Mutations in a minibinder against a Peribacillus methyl-accepting chemotaxis protein

The target was a methyl-accepting chemotaxis protein from Peribacillus.

Target sequence: MAAISQETSSATQLMANKVGEIHDFTQKGSEIAIHAEGKSNEGVKLLQGLEKRLVKTQEQMTIISKDMEQLSNTSKEIERIVTIITSIAEQTNLLALNAAIEAARAGENGKGFAVVAGEVRKLSERLICILINNSIEYL

Starting binder sequence: MNEEFEELAEEAERIARMLEEVEEEEEEDDDDDDDGGESIRRILSILSLAVPVLLLALLLAAFPFSHHS

Modelled complex:
Amino acid sequence: MAAISQETSSATQLMANKVGEIHDFTQKGSEIAIHAEGKSNEGVKLLQGLEKRLVKTQEQMTIISKDMEQLSNTSKEIERIVTIITSIAEQTNLLALNAAIEAARAGENGKGFAVVAGEVRKLSERLICILINNSIEYL
Amino acid sequence: MNEEFEELAEEAERIARMLEEVEEEEEEDDDDDDDGGESIRRILSILSLAVPVLLLALLLAAFPFSHHS
Repeated sequence: MAAISQETSSATQLMANKVGEIHDFTQKGSEIAIHAEGKSNEGVKLLQGLEKRLVKTQEQMTIISKDMEQLSNTSKEIERIVTIITSIAEQTNLLALNAAIEAARAGENGKGFAVVAGEVRKLSERLICILINNSIEYL
Repeated sequence: MNEEFEELAEEAERIARMLEEVEEEEEEDDDDDDDGGESIRRILSILSLAVPVLLLALLLAAFPFSHHS
């Protein structure tokens, strides 16, 4: 009777200690779960913020893409216009050369016209130079 | 860029005025030299086309650069 009562008391104490250990593990598990939930909530907020930023970035990329397409089309139009203007300036230079030749053939009567023809040639040469230089810089 | 084309356009206007002055001098001295008259009419034909065409070219050149900078 006495030995059995001593064994029962020791077993009861061991069970009480095990229950205490289980309670401590349960408390620790609860704290880990609360902390994990907090981290998960922070992650959701970060992902929502990132999603909003990605949407805005996509909208900005669409605008930039459209602007780049328009810029490309405009660049092609400028190139065509520069080619036409260069051709006109070259033809004008040749017209002025012809006018200078005719002015020389007219002698004294052509002296004033020779000066004007010289000025037209000079202006057309400057225009060609400017157009070539600017075309290089923007291409 | 537009400043360069504006300077050229001002020069083209100056050249246009020079041509008008030379034309007025020719009209004052018109003594019916037939060979001289034909040469001067060809010169006038050429220059009266060349100056406005060049001015138009300068205006067209200035327009694209002002819209695409």

All structures and effects on binding were computed, and none has been tested experimentally.

When L54I was applied to the binder, predicted binding stayed flat. Leu54, in the binder's second helix, lay against target Thr92, Leu123 and Ser124. Isoleucine kept Thr92 and Leu123 and exchanged Ser124 for Ala89 and Leu127, suggesting that either aliphatic shape could fill this space. The starting design remained the parent sequence.

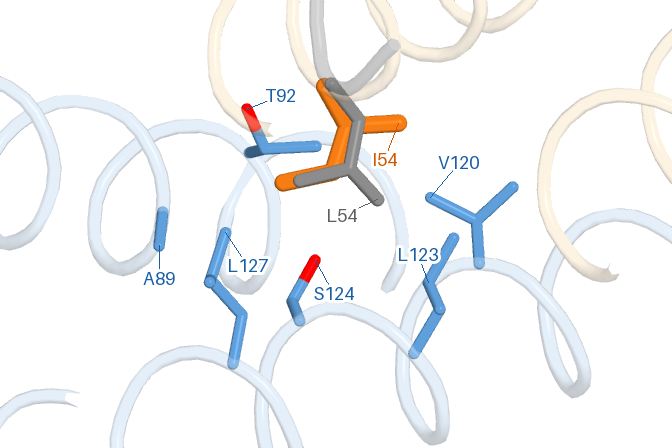
L54I, with the old side chain in gray, the new one in orange and target residues, including Thr92, Leu123 and Leu127, in blue. In every panel, a dashed line is a polar contact in that particular model; the text follows the consensus of the predictions, so the two can differ.

Per the model, I15R/I43V probably impaired recognition of the target severely, and the candidate was dropped. Ile15, in the first helix, had contacted target Glu119, Val120 and Leu123, while Ile43, in the second, had met Glu102, Ala103 and Phe113. The candidate could not be placed reliably on the target. Burying a charge near Val120 and Leu123 was a plausible cause, although the mutations were not separated.

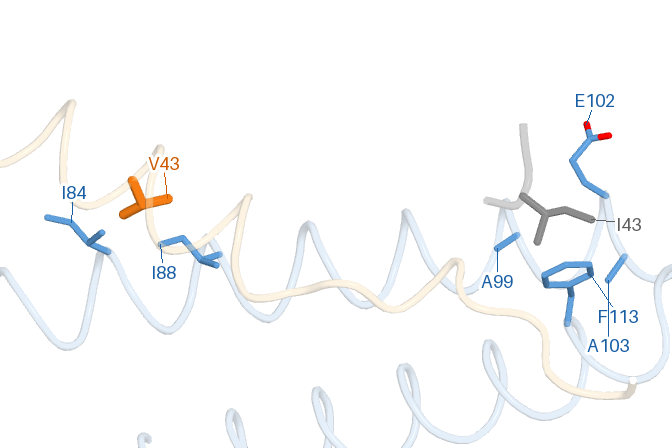
I43V, with the candidate overlaid on the parent's pose, shown with target Glu102, Ala103 and Phe113.

Given V53Q, the model expected improved binding. Val53, in the second helix, had only grazed target Ile88 and Thr92. The longer glutamine rested against Ile88 and formed hydrogen bonds to its backbone and to Gln91 and Thr92, apparently using polar groups that valine could not engage. Nearby, binder Leu49, Leu54 and Ala57 gained contact with target Leu95, Val120 and Ile88, respectively. This candidate became the parent sequence.

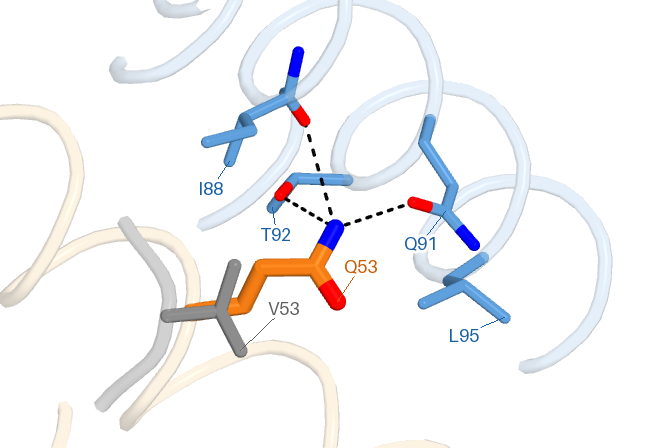
V53Q beside target Ile88, Gln91, Thr92 and Leu95.

The sequence containing V22A was predicted to bind with about the same tightness as its parent. Val22, in the first helix, touched target Gly112 and Phe113, whereas alanine reached only Phe113. The contact with Gly112 therefore seemed to contribute little, and valine was retained.

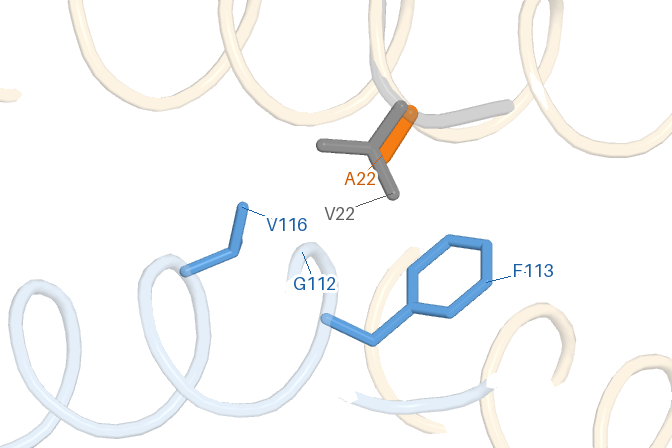
V22A near target Gly112, Phe113 and Val116.

Against the parent sequence, A9L likely won on predicted binding and was carried forward. Neither alanine nor leucine at this first-helix position made persistent contact with the target, so the interface did not explain the gain. An effect on the binder's own packing was possible.

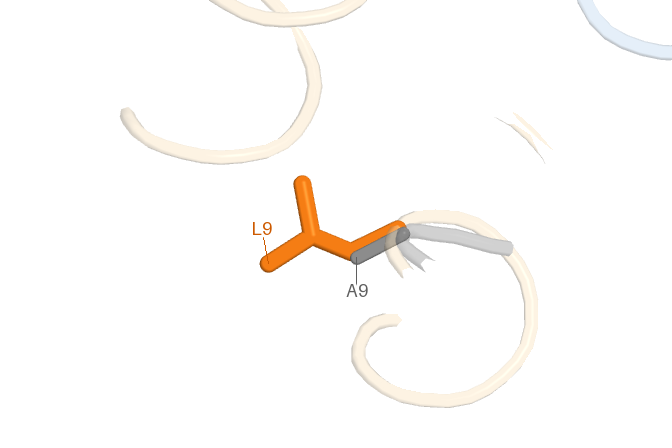
A9L, with no target residue near enough to be drawn.

The modeled outcome of I40F/L49I was an essentially unchanged complex. In the second helix, Ile40 had touched target Asn109 and Phe113, and phenylalanine kept only Phe113. Position 49 met target Leu95 as either leucine or isoleucine. Both sites thus kept their hydrophobic partners, and neither mutation was adopted.

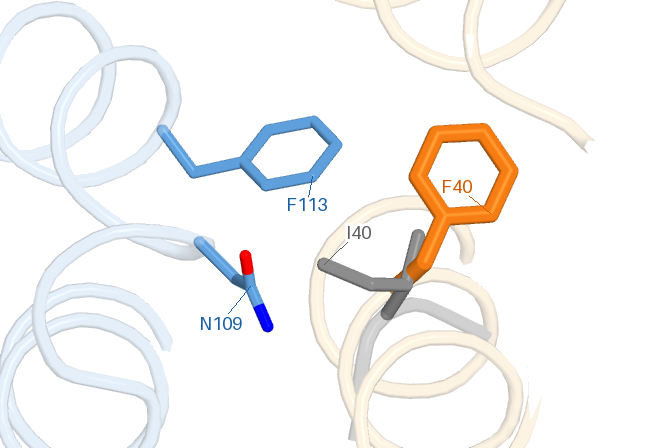
I40F beside target Asn109 and Phe113.

When F5Y/I43M was applied, predicted binding went down, and the parent sequence was kept. Tyr5, in the first helix, preserved the contacts of Phe5 with target Leu127 and Ile130 and added a hydrogen bond to Asn134. Met43 kept the isoleucine's partners and also reached target Gly110. However, binder Arg42 now lay close to target Arg105. Repulsion between these positive charges may have outweighed the added contacts, but neither mutation could be singled out.

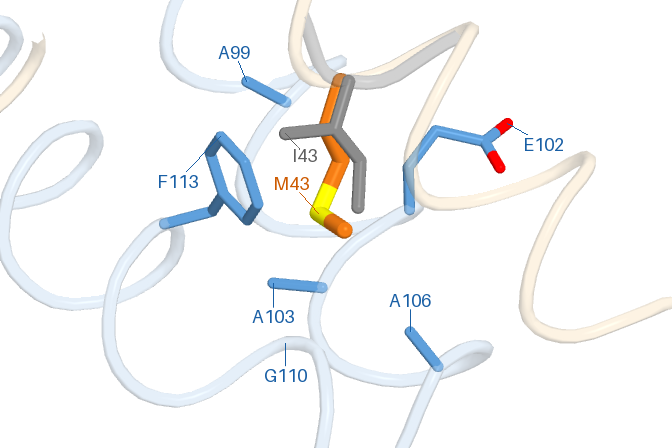
I43M among target Glu102, Ala103, Gly110 and Phe113.

Per the model, F5L/L44F probably left recognition of the target intact. The smaller Leu5 kept target Ile130 but lost Leu127, and binder Leu8 lost contact with target Leu123. In the second helix, Phe44 lay against target Phe113 as Leu44 had. The pair offered no evident advantage and was not retained.

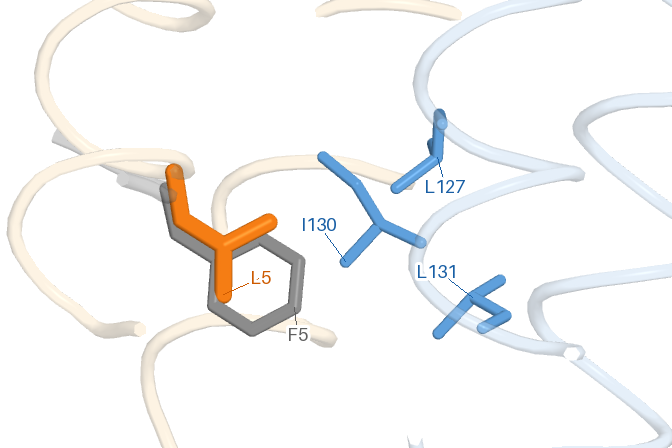
F5L near target Leu127, Ile130 and Leu131.

Given M18R, the model expected largely unaltered binding. Arginine preserved the contact of first-helix Met18 with target Val116 and added a salt bridge to Glu119, but binder Arg14 lost its own bridge to that glutamate. One ion pair appeared simply to replace another, and methionine was kept.

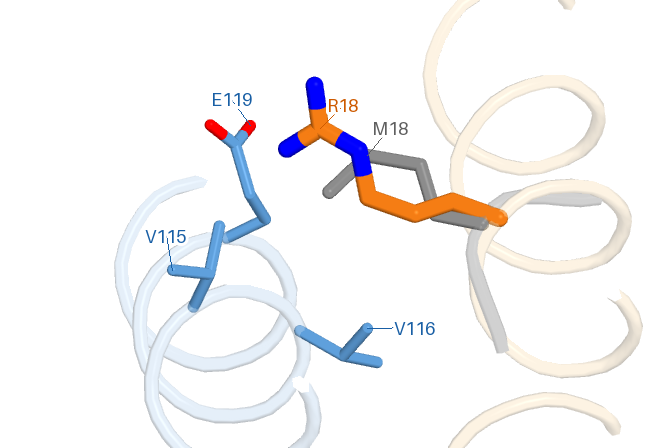
M18R beside target Val115, Val116 and Glu119.

The sequence containing F5M was predicted to bind about as tightly as the parent sequence, which stayed in place. Methionine reproduced the contacts of Phe5 with target Leu127 and Ile130. This suggested that a flexible nonpolar chain could serve that patch as well as an aromatic ring.

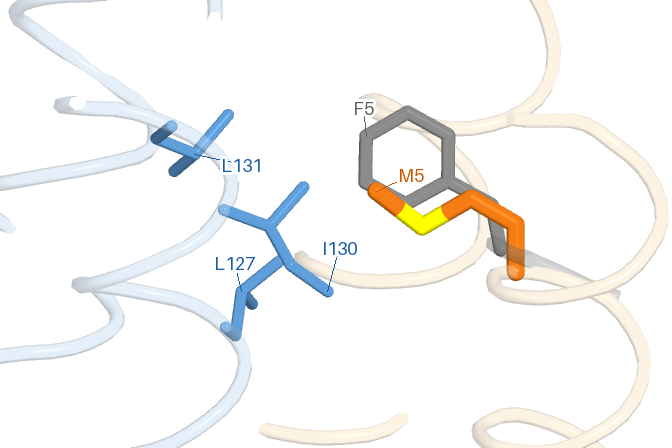
F5M near target Leu127, Ile130 and Leu131.

Against the parent sequence, E26A/P64L likely won on predicted binding. Position 26, in the first helix, touched target Phe113 before and after, but no longer carried a charge beside the ring. Pro64 had scarcely reached target Ile81, whereas leucine lay against both Ile78 and Ile81, and neighboring binder Phe65 gained target Leu131. Removing proline may also have steadied the second helix. The contributions could not be separated, and both mutations were carried forward.

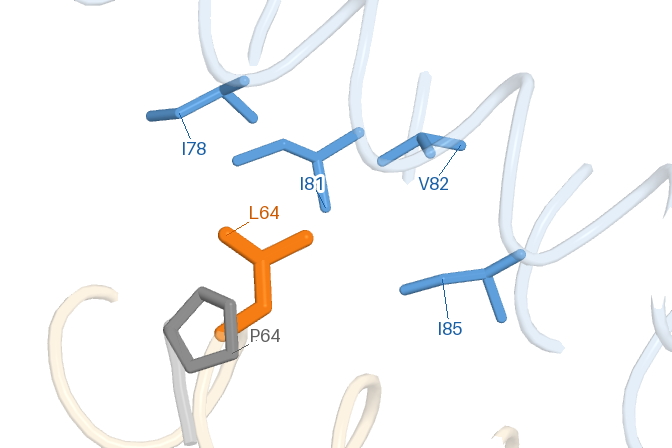
P64L among target Ile78, Ile81, Val82 and Ile85.

The modeled outcome of L8F/L47K was a strongly destabilized complex, with no dependable binding geometry. Leu8, in the first helix, had contacted target Leu123 and Arg126. Leu47, in the second, had sat among target Ala99, Phe113, Val116 and Ala117, where a lysine would find no compensating charge. This seemed the likelier cause, though crowding by Phe8 could not be excluded. Both mutations were discarded.

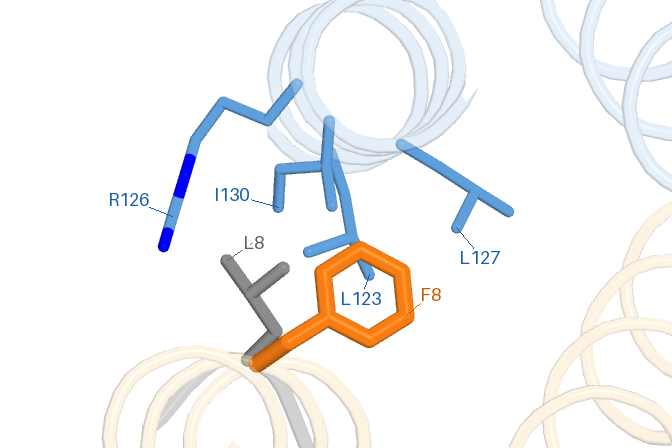
L8F near target Leu123, Arg126, Leu127 and Ile130.

When L49V/L58R was applied, predicted binding fell sharply, and the candidate was rejected. In the second helix, Leu49 had met target Leu95, and Leu58 had met Leu123 and Leu127. The new contacts could not be assigned with confidence. Arginine would be poorly accommodated against those leucines, but shortening position 49 may also have contributed.

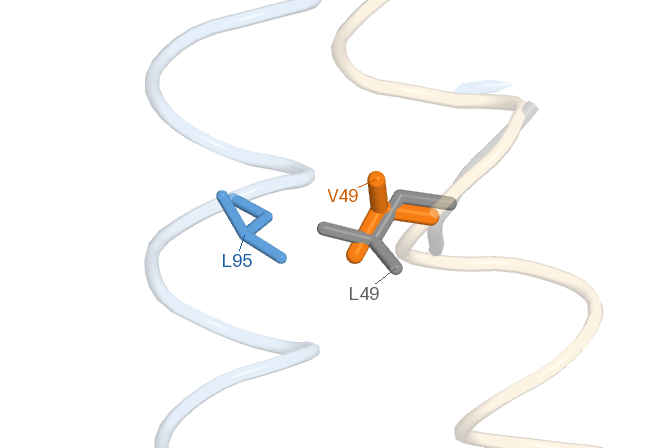
L49V beside target Leu95.

Per the model, L19F probably left recognition of the target much as it was. Like leucine, phenylalanine at this first-helix position lay against target Phe113 and Val116. Elsewhere, binder Ile40 gained target Asn109, while binder Phe65 lost target Tyr138. The ring found no additional partner and was not adopted.

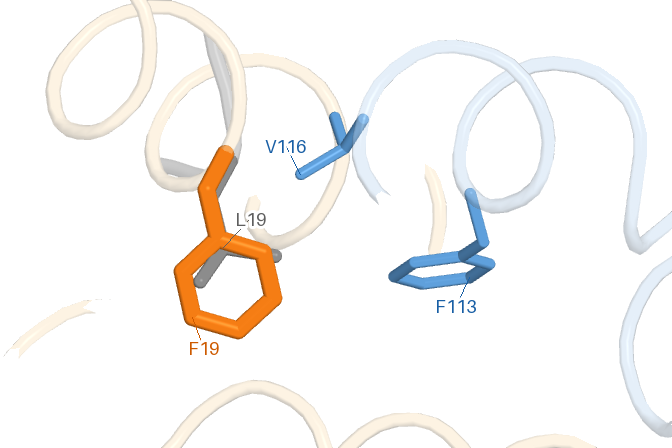
L19F beside target Phe113 and Val116.

Given G36D, the model expected essentially unaltered binding. Gly36, in the second helix, had no lasting target contact. Aspartate formed a hydrogen bond to target Asn109, while binder Glu4 lost contact with target Ile130. A bond at the edge of the interface may gain little over bonding to water, and glycine was retained.

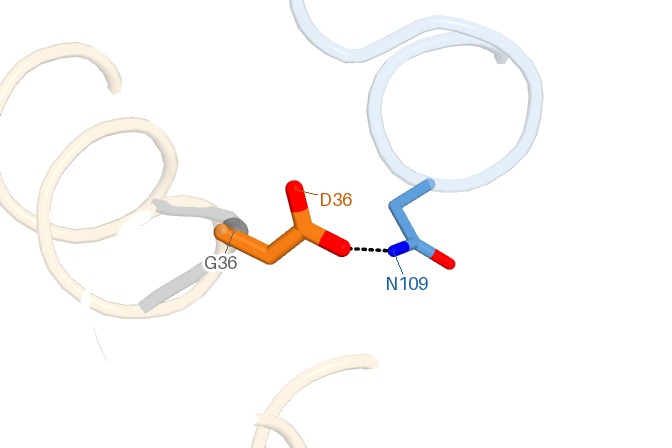
G36D near target Asn109.

The sequence containing the reversion Q53V was predicted to bind more loosely. Gln53 had contacted target Ile88 and hydrogen-bonded to Thr92, but valine only skimmed them. Binder Leu49 and Leu54 also lost target Leu95 and Val120, respectively. This mirrored the earlier gain and supported a role for glutamine in seating this stretch of helix, so it was kept.

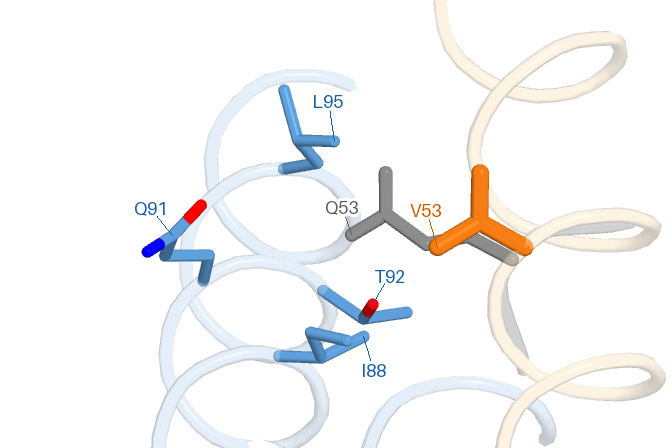
Q53V beside target Ile88, Gln91, Thr92 and Leu95.

Against the parent sequence, M18Y/L54I likely tied on predicted binding and was not carried forward. Tyr18 added target Val115 to the methionine's contact with Val116. Ile54 kept target Thr92, Leu123 and Ser124 but lost Val120, as did binder Ile15. Binder Leu64 and Phe65 also lost target Ile81 and Tyr138, respectively. The tyrosine's wider reach may have been offset by these losses.

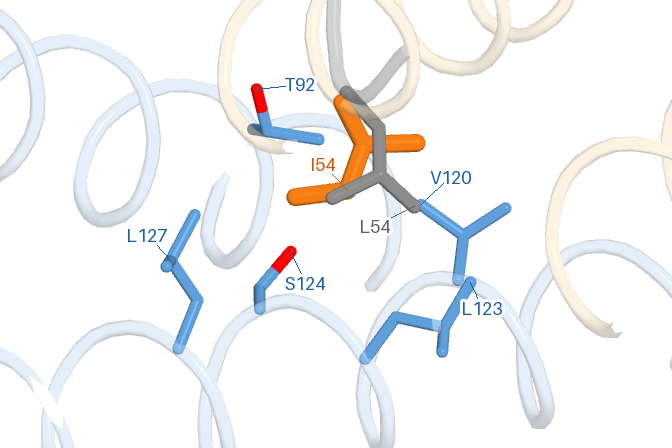
L54I among target Thr92, Val120, Leu123 and Ser124.

The modeled outcome of I43A/L58I was a more stable complex, and both mutations were kept. Ala43 gave up target Glu102 and Ala103 and retained Phe113, while Ile58 preserved the leucine's contacts with Leu123 and Leu127. In the first helix, Glu7 gained a salt bridge to target Arg126, and Leu8 gained target Leu127 and Ile130. The binder may have settled more closely onto the target, although neither mutation was tested alone. The tolerance of alanine at position 43 also pointed to Arg15 as the main problem in I15R/I43V.

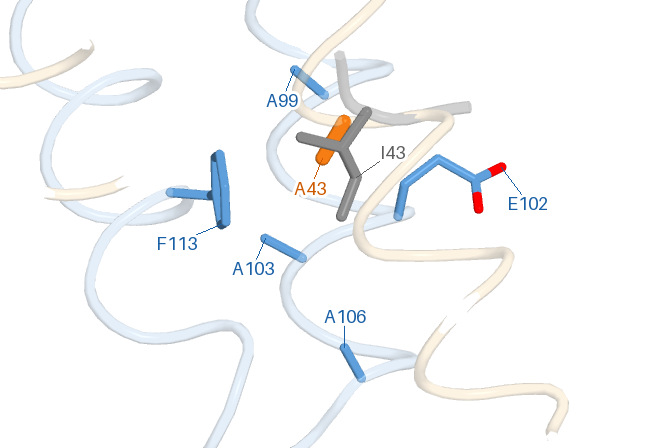
I43A near target Ala99, Glu102, Ala103 and Phe113.

This candidate, carrying A9L/E26A/I43A/V53Q/L58I/P64L, was the best overall. Its interface was modeled with confidence, and its predicted binding was far better than that of the starting design.

Final binder sequence: MNEEFEELLEEAERIARMLEEVEEEAEEDDDDDDDGGESIRRALSILSLAVPQLLLAILLAAFLFSHHS

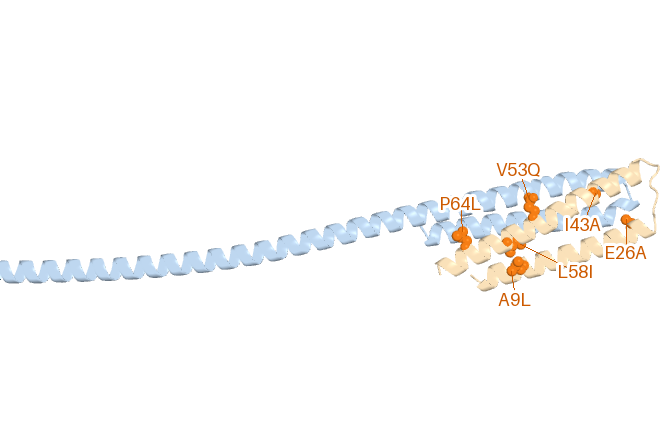
The final complex, with the target in pale blue, the binder in pale orange and the side chains that differ from the start as orange spheres.

Overall, the predictions favored two binder helices presenting mostly nonpolar side chains to the helical target. Binder Leu8, Ile15, Leu54 and Ile58 covered the region around target Val120, Leu123 and Leu127. Binder Leu19, Leu44 and Leu47 gathered around target Phe113, and Ile46 and Leu49 met target Leu95. The best-supported polar feature was glutamine at position 53, hydrogen-bonding to target Gln91, Thr92 and the Ile88 backbone. Leucine at position 9 helped without touching the target. Leucine at 64, facing target Ile78 and Ile81, was favored together with alanine at 26, as was alanine at 43 together with isoleucine at 58.

The predictions argued against positive charges at binder positions 15, 47 and 58, although each was introduced alongside another mutation, and against the F5Y/I43M pair. Position 5 accepted several nonpolar side chains, while aromatic replacements at 18, 19, 40 and 44 brought no evident gain. Nor did a new hydrogen bond from position 36 or salt bridge from position 18. The modeled target thus favored an uncharged, well-fitted hydrophobic face, with a polar side chain long enough to reach Gln91 and Thr92.